# An antibody Fv against a Gordonia amarae ABM domain protein

The target is an ABM domain-containing protein from Gordonia amarae, possibly a single domain of it. Its site is mostly helical, with an adjoining loop and a strand residue. The binder is an antibody Fv with a heavy chain (HC) and a light chain (LC), each numbered sequentially.

Target sequence: MSPDLAVSAVQELAQLTIVPGSAGEFEAAFGKVLPALRSASGCLGAELLRSVDVPDTYVLRVDWARLEDHTEHFPASEAGQQVFEVLKSYCAGPPHVIHVATAGVNG

Starting Fv: VH: EVQLVESGGGLVQPGGSLRLSCATSGYDFRLHGIHWMRQAPGKGLEWVAGIGPRSGKTSHNQRFMDRFTISVDKSTSTAYMQMNSLRAEDTAVYYCARGSKFFDFALGSGDQVWGQGTLVTVSS VL: DIQMTQSPSSLSASVGDRVTITCRASQDVSFMLNWYQQKPGKAPKLLIYYADWLDSGVPSRFSGSGSGTDYTLTISSLQPEDFATYYCQQGKKLPLTFGQGTKVEIK

Here is the predicted structure of the unmutated complex.
Amino acid sequence: MSPDLAVSAVQELAQLTIVPGSAGEFEAAFGKVLPALRSASGCLGAELLRSVDVPDTYVLRVDWARLEDHTEHFPASEAGQQVFEVLKSYCAGPPHVIHVATAGVNG
Amino acid sequence: EVQLVESGGGLVQPGGSLRLSCATSGYDFRLHGIHWMRQAPGKGLEWVAGIGPRSGKTSHNQRFMDRFTISVDKSTSTAYMQMNSLRAEDTAVYYCARGSKFFDFALGSGDQVWGQGTLVTVSS
Amino acid sequence: DIQMTQSPSSLSASVGDRVTITCRASQDVSFMLNWYQQKPGKAPKLLIYYADWLDSGVPSRFSGSGSGTDYTLTISSLQPEDFATYYCQQGKKLPLTFGQGTKVEIK
Repeated sequence: MSPDLAVSAVQELAQLTIVPGSAGEFEAAFGKVLPALRSASGCLGAELLRSVDVPDTYVLRVDWARLEDHTEHFPASEAGQQVFEVLKSYCAGPPHVIHVATAGVNG
Repeated sequence: EVQLVESGGGLVQPGGSLRLSCATSGYDFRLHGIHWMRQAPGKGLEWVAGIGPRSGKTSHNQRFMDRFTISVDKSTSTAYMQMNSLRAEDTAVYYCARGSKFFDFALGSGDQVWGQGTLVTVSS
Repeated sequence: DIQMTQSPSSLSASVGDRVTITCRASQDVSFMLNWYQQKPGKAPKLLIYYADWLDSGVPSRFSGSGSGTDYTLTISSLQPEDFATYYCQQGKKLPLTFGQGTKVEIK
């Protein structure tokens, strides 16, 4: 295992603010595209998380084998465009996205 | 401050070649795609090609029939466009632009920064 | 290739006027539609991305709308600095394509 490959896996955390009153429709629409996201090249898993304390707020959590699987390959893919269409239809503004990896302190 | 600076333009004869450079600074080069556009004098904008600086994956406008190829040098945070078999209709200002953190077909989202452009004139 | 057709090709307007520019795509671009402003001798400047999200620092008199194949840029009250050429650009499918431009001139 090369040292570069050992640290390439990342987790996408996308905070989504949904148009008020649209949560049920959003969850239904996202559920329809979730299989495509989970089958996307480099996707190791995906879940949509609903905030319990901030209204109309979700976190999309996606495990990627490499950062560029999300940042360079996914947006050009059919799955990426399907997911984008749902997000654009329901988000009140741009998602806030970061990519994280396990910090060394977690031992 | 994010900056992109194009260079390498100039006068060249038909059939000739030029290499354009896009020197970038003020951000992490590995996080954003780079696109090349061109604009002929008095005309509209035309997308030429794009490249993902981590993967090196390229996308090209087939209108140019592989005469233009793009690459990056991560160590100098610079993108390049090699232009071969130049024709008079290739006369234009060439721009590079930084896309969003996602290399997407929308030429990125609200993270776009364009360079000032470099003029290529193809004339005998 | 997706053809982008702007209307009108040019217009004359006075300071304070409401200006509307339309952009029609030859096929659905699913909100992957940007608007740019360009002044003579300068690079284009992004105004609006994904159809209706305003880029940072762009005045609120600019707005975008539309879906599918039909999109609109509106300037609610034209200012002297808004005399420029405006371009739409689709990002749904390669090659990325721009409209032919709309020149907004002082009356």

The HC loops face target L67 to A76 and reach V97. The LC faces target Q81 to K88 and the loop through P95. All structures and outcomes here are model predictions, untested by experiment. Each design is built on and compared with the reference, the best design so far.

## HC K101→T

HC K101, in CDR-H3, only grazes target T71. Carrying threonine, the complex appears as stable as the reference in the model, and the mutation is not kept. Threonine rests against T71, but this contact seems to add little.

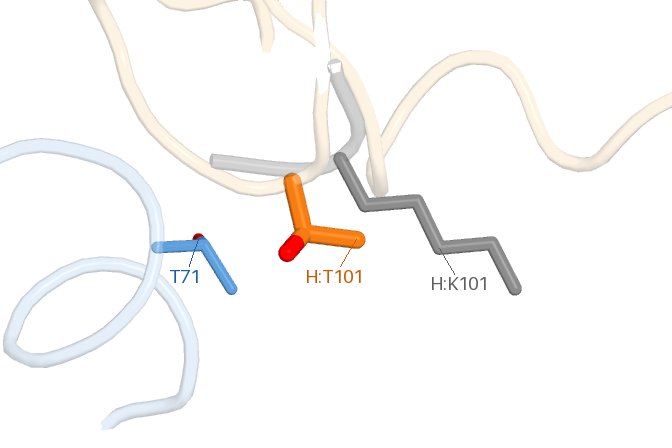
HC K101→T beside target T71, with the old side chain gray, the new one orange and target residues blue. Throughout, dashed lines are the polar contacts of just the one model drawn; the text goes by what most predictions agree on, which may be fewer bonds.

## HC F105→P

HC F105 lies against target A76. After the change to proline, the binder is predicted to bind about as before, so phenylalanine stays. The pose shifts and proline meets target P75, suggesting that one small nonpolar contact can replace another here.

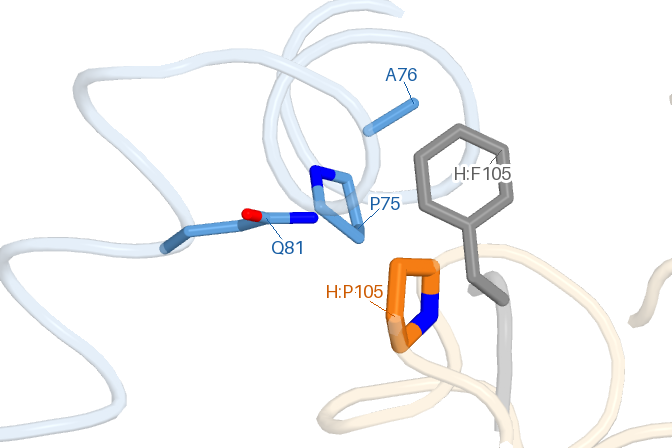
HC F105→P with target P75, A76 and Q81.

## HC S55→Y

HC S55, in CDR-H2, hydrogen-bonds to target E72 through both backbone and hydroxyl. With tyrosine, the binder ends up with far worse predicted binding, and no reliable pose emerges. Serine can hold a carboxylate close to the loop, whereas tyrosine's hydroxyl is probably too distant and its ring too bulky.

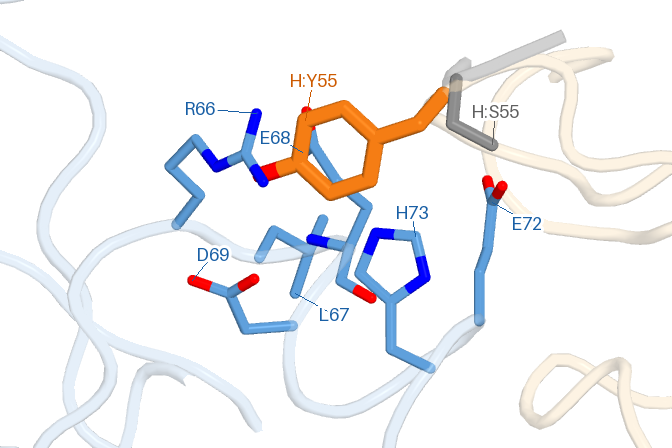
HC S55→Y, laid onto the reference pose, near target E68, E72 and H73.

## HC S55→T, HC F105→L and LC Y50→Q

HC S55 bonds to target E72, and HC F105 touches A76. LC Y50 lies against target F84 and K88, its backbone bonding to K88. Once these mutations are introduced, the predicted interaction weakens sharply, leaving no trustworthy pose. Threonine's extra methyl might crowd E72, but the blame cannot be apportioned.

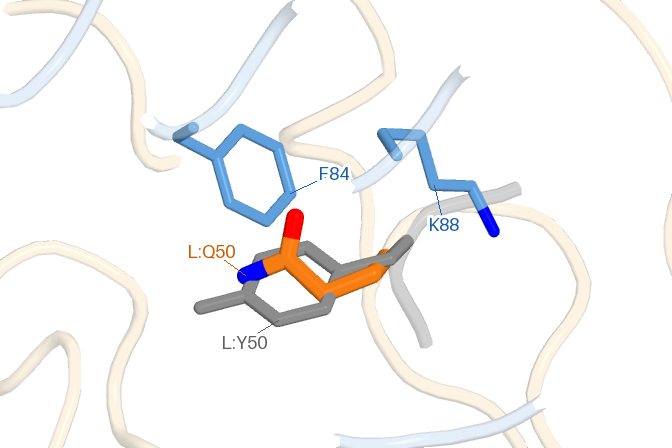
LC Y50→Q with target F84 and K88.

## HC G52→R and HC R54→Y

HC G52 skims target E72. HC R54 touches target L67, forms a salt bridge with E68 and bonds to E72 through its backbone. Carrying both mutations, the modelled complex appears less stable than the reference.

HC R52 now leans on target E72, and HC Y54 on V7 and E68. CDR-H3 gains nonpolar contacts, but these may not repay the salt bridge and backbone bond lost at position 54.

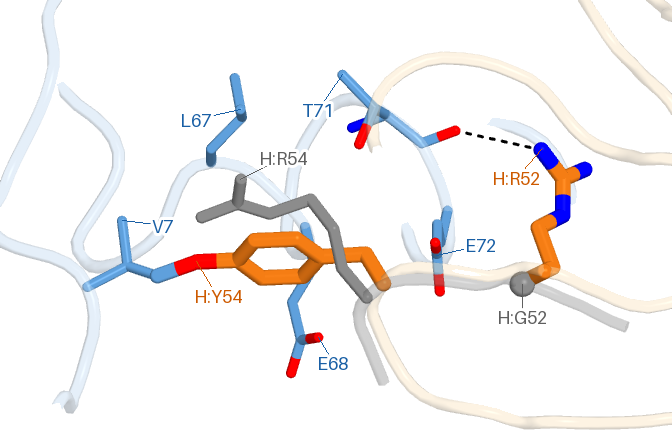
HC R54→Y and G52→R with target V7, L67, E68 and E72.

## HC L31→V, HC P53→H and LC S30→K

HC L31 brushes target L67 and HC P53 brushes E72, while LC S30 touches and hydrogen-bonds to target E85. After these mutations, the binder is expected to bind much more loosely, and the model cannot place it with confidence. Lysine should suit a glutamate neighbor, and losing proline could disturb CDR-H2, but neither effect is isolated.

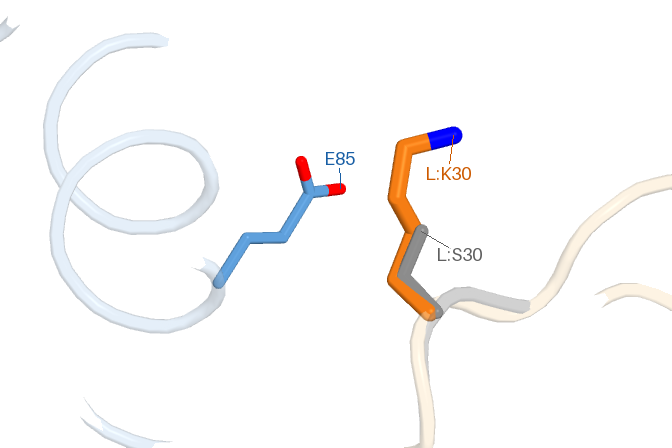
LC S30→K, laid onto the reference pose, beside target E85.

## HC G52→K, HC P53→F and LC Y50→G

HC G52 and P53 sit at the edge of target E72, and LC Y50 covers target F84 and K88. As for this combination, the binder ends up binding far worse in the prediction, with no dependable pose. Large side chains may distort CDR-H2, and glycine may loosen CDR-L2.

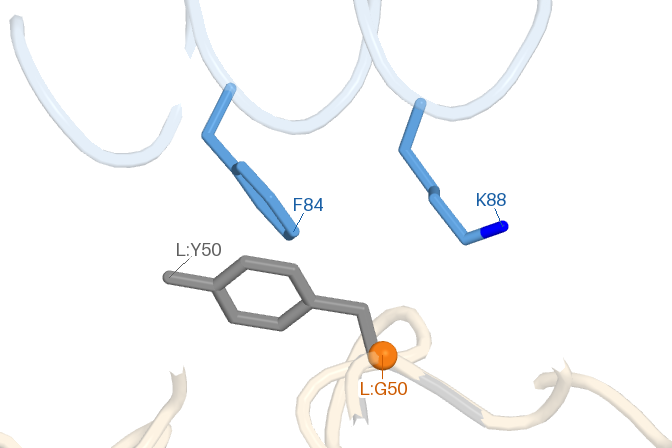
LC Y50→G, laid onto the reference pose, with target F84 and K88.

## LC S30→E

LC S30 hydrogen-bonds to target E85. Once glutamate is introduced, the computed interaction weakens, and serine stays. The new carboxylate sits near E85, as that of LC D28 already does, and the salt bridge from LC K92 to E85 disappears. Charge repulsion is the likely cause.

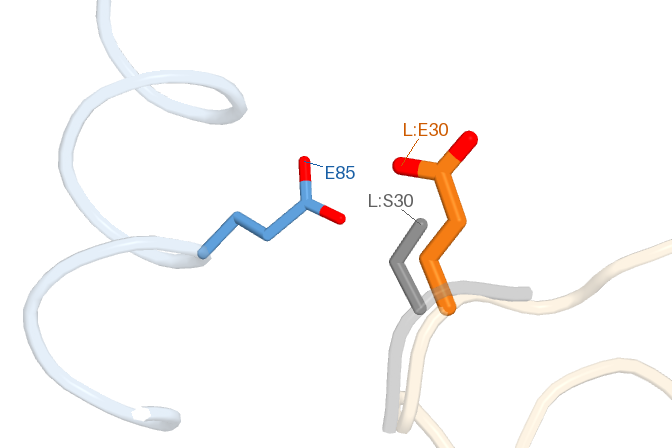
LC S30→E beside target E85.

## LC Y50→A and LC K92→R

LC Y50 contacts target F84 and K88, while LC K92 touches target Q81 and pairs with E85. Carrying both mutations, the complex is predicted to be more stable, and this design becomes the reference.

Alanine retains the contacts with F84 and K88, including the backbone bond, so the ring seems dispensable. Arginine keeps the salt bridge and adds backbone and side-chain hydrogen bonds to Q81. Either mutation, or both, could supply the gain.

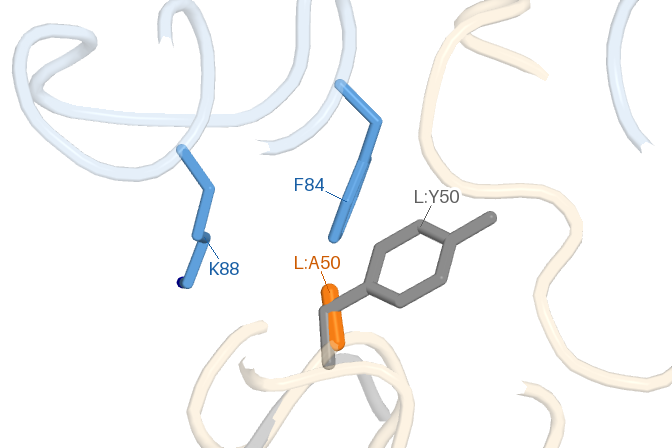
LC Y50→A with target F84 and K88.

## HC L107→M and LC W53→Y

HC L107 has no lasting target contact, whereas LC W53 spreads across target K88, G93, P94 and P95. After these mutations, the binder is predicted to bind far more loosely, and its pose is uncertain. Tyrosine may cover this glycine- and proline-rich surface less well than the broad indole, although methionine could also contribute.

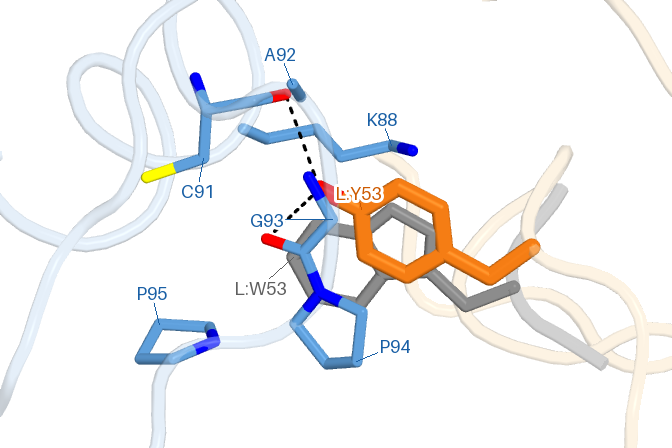
LC W53→Y with target K88, G93, P94 and P95.

## HC S55→P, HC L107→F and HC G108→E

HC S55 bonds to target E72, while HC L107 and G108 make no steady contact. With these mutations, the binder ends up with much poorer predicted binding.

The pose shifts and HC F107 reaches target P75 and F84, but HC P55 and E108 hold nothing, and HC R54 loses its backbone bond to E72. Proline has neither a backbone NH nor a hydroxyl, which plausibly undoes the grip on that glutamate.

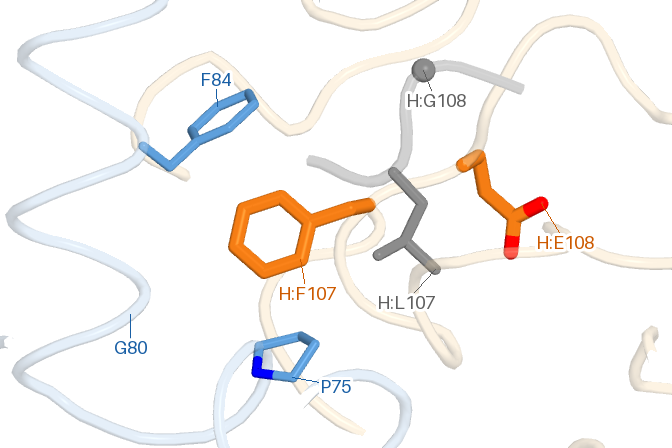
HC L107→F and G108→E with target P75, G80 and F84, the old binder laid onto the new pose.

## LC S30→R

LC S30 contacts target E85, on a helix face shared with E78 and Q81. Once arginine is introduced, the predicted interaction strengthens, and this design becomes the reference.

In a shifted pose, LC R30 forms salt bridges with target E78 and E85 and hydrogen-bonds to Q81, while LC R92 gives up its bridge to E85. A long, positive side chain apparently suits this acidic patch, consistent with the decline seen with glutamate. The earlier lysine came with other mutations and is no fair comparison.

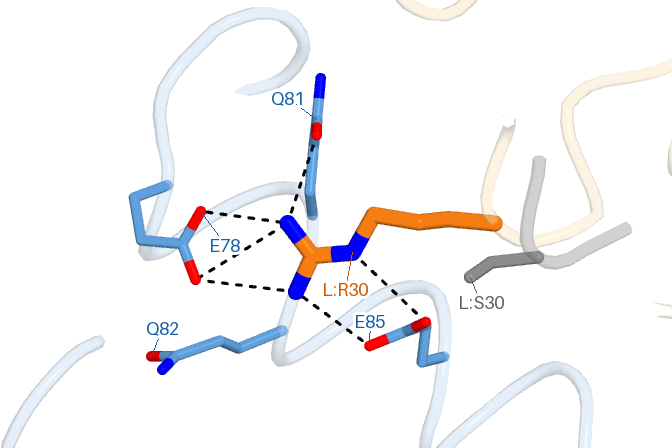
LC S30→R with target E78, Q81, Q82 and E85.

## HC R30→T, HC F102→L and LC R92→G

HC R30 has no persistent contact, HC F102 lies against target H70 and V97, and LC R92 bonds to target Q81 through backbone and side chain. Carrying these mutations, the modelled complex appears more stable, and all are carried into a new reference.

HC T30 grazes target E72, HC L102 keeps V97, and LC G92 retains the backbone bond to Q81. The contacts do not explain the gain. Perhaps LC R30 has made a nearby arginine redundant.

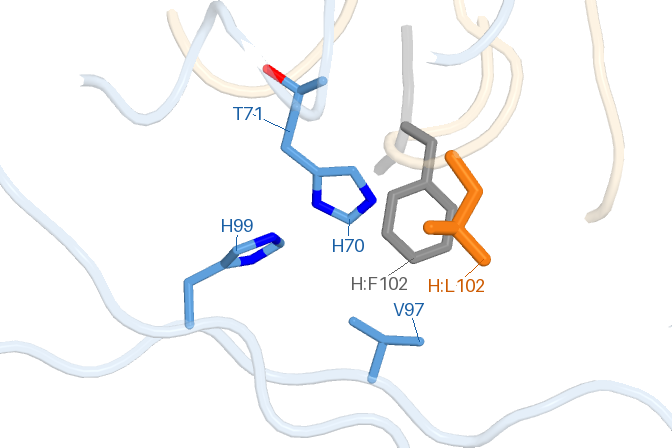
HC F102→L with target H70, T71, V97 and H99.

## HC G52→R, HC G56→H and HC F103→L

HC G52 and G56 only skim target E72, and HC F103 now rests on target F84. After these mutations, the binder is predicted to bind more loosely. HC R52 bonds to the backbone of E72, but HC H56 and L103 find no steady partner. Losing the aromatic contact may matter, as may replacing flexible glycines in CDR-H2.

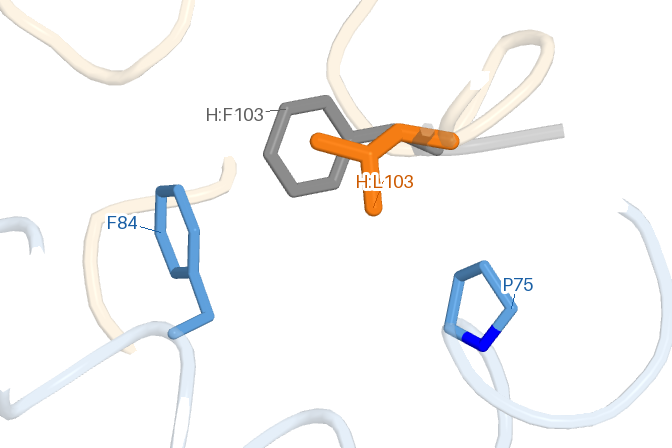
HC F103→L with target P75 and F84.

## HC R54→K and LC Y49→R

HC R54 touches target L67, pairs with E68 and bonds to E72. LC Y49, a framework residue, lies against target P94. As for this pair, the binder ends up with far worse predicted binding.

Lysine keeps the backbone bond to E72 and still touches E68, but loses the salt bridge and L67. LC R49 still meets P94. Charge alone may not replace arginine's reach and shape at HC 54, though the LC mutation could share the cost.

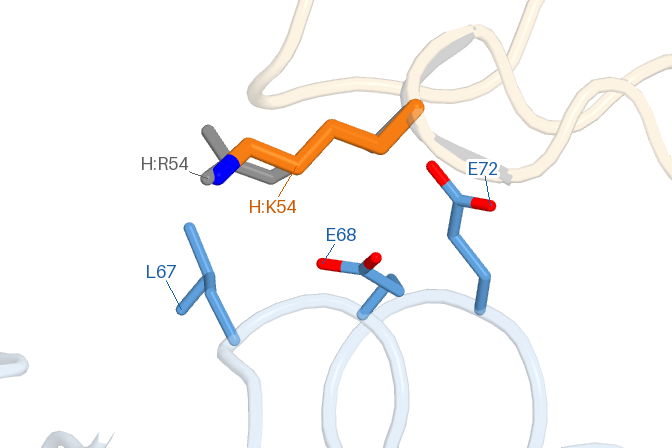
HC R54→K with target L67, E68 and E72.

## HC S55→H

HC S55 bonds to target E72 by backbone and hydroxyl. Once histidine is introduced, the computed interaction weakens greatly. Histidine bonds to target E68 instead, and HC R54 loses both L67 and its backbone bond to E72. As with tyrosine, a ring probably cannot fit the close arrangement around E72.

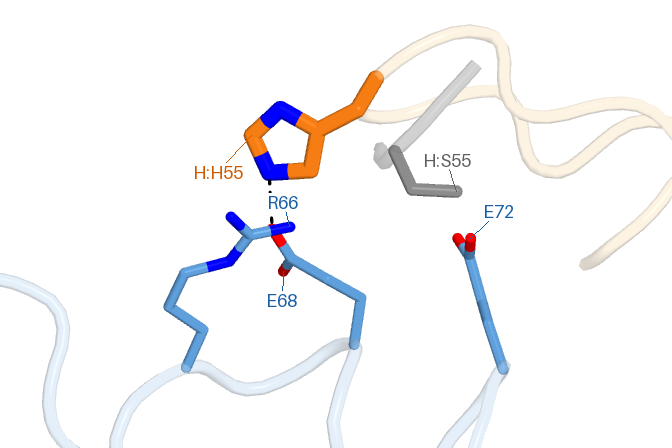
HC S55→H with target R66, E68 and E72.

## HC S55→R and LC Y49→R

HC S55 holds target E72, and LC Y49 touches target P94. Carrying both arginines, the modelled complex appears far less stable than the reference.

HC R55 pairs with target E68 but approaches the positive target R66. The bonds to E72 from position 55 and from HC R54 are lost, and LC R49 scarcely reaches P94. The new salt bridge seems a poor exchange, although neither mutation is isolated.

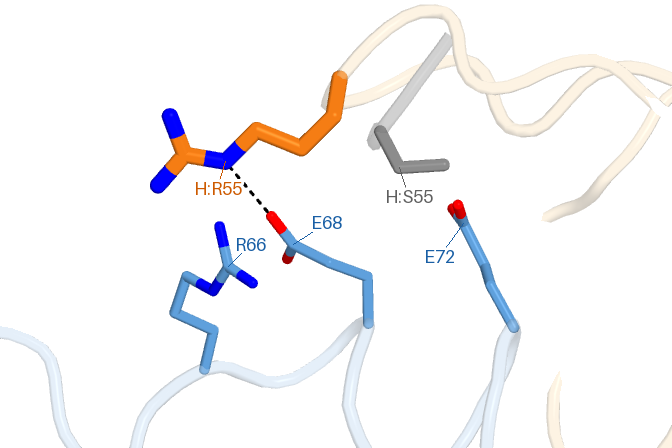
HC S55→R with target R66, E68 and E72.

## HC G52→R, HC F103→T and HC D104→R

HC G52 grazes target E72, HC F103 rests on F84, and HC D104 brushes T71 and P75. After these mutations, the binder is expected to bind much more loosely.

In a shifted pose, HC R52 pairs with target E72, HC T103 bonds to the backbones of T71 and E72, and HC R104 bonds to G80 and Q81. Yet HC R54 and S55 lose their backbone bonds to E72, which may outweigh the additions.

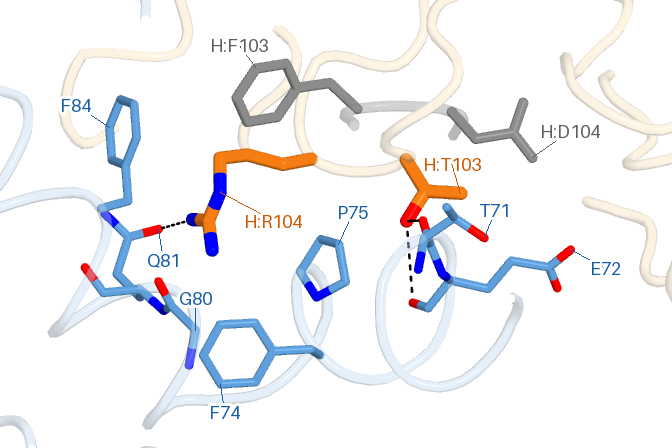
HC D104→R and F103→T with target T71, E72, G80, Q81 and F84, the old binder laid onto the new pose.

## The resulting design

The best design carries HC R30→T and F102→L with LC S30→R, Y50→A and K92→G, the last by way of arginine. Its interface is modelled with confidence, and its predicted binding is far better than at the start.

Final Fv: VH: EVQLVESGGGLVQPGGSLRLSCATSGYDFTLHGIHWMRQAPGKGLEWVAGIGPRSGKTSHNQRFMDRFTISVDKSTSTAYMQMNSLRAEDTAVYYCARGSKLFDFALGSGDQVWGQGTLVTVSS VL: DIQMTQSPSSLSASVGDRVTITCRASQDVRFMLNWYQQKPGKAPKLLIYAADWLDSGVPSRFSGSGSGTDYTLTISSLQPEDFATYYCQQGGKLPLTFGQGTKVEIK

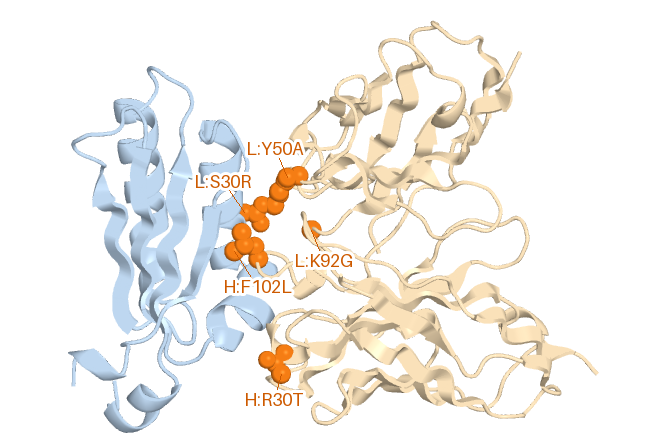
The final complex, with the target pale blue, the binder pale orange and side chains that differ from the start as orange spheres.

## What this target wants from a binder

The predictions favor arginine at HC 54, against target L67 and E68, beside serine at HC 55, with both bonding to target E72. Every design that replaces either residue fares worse, as does every design with a large residue at HC 52, though most of these carry other mutations too.

At the acidic patch of target E78 and E85, the predictions favor arginine at LC 30 and disfavor glutamate. LC D52 supplies the opposite charge for target K88.

The favored nonpolar surface has LC W53 and Y49 on the target's proline-rich loop, LC F31, LC M32 and HC F103 around target F84, and leucine at HC 102 against target V97. Small residues suffice at LC 50 and 92, while HC 101 and 105 tolerate the substitutions tried singly. The chief thing to avoid, in these models, is buying new contacts at the expense of the hydrogen bonds to target E72.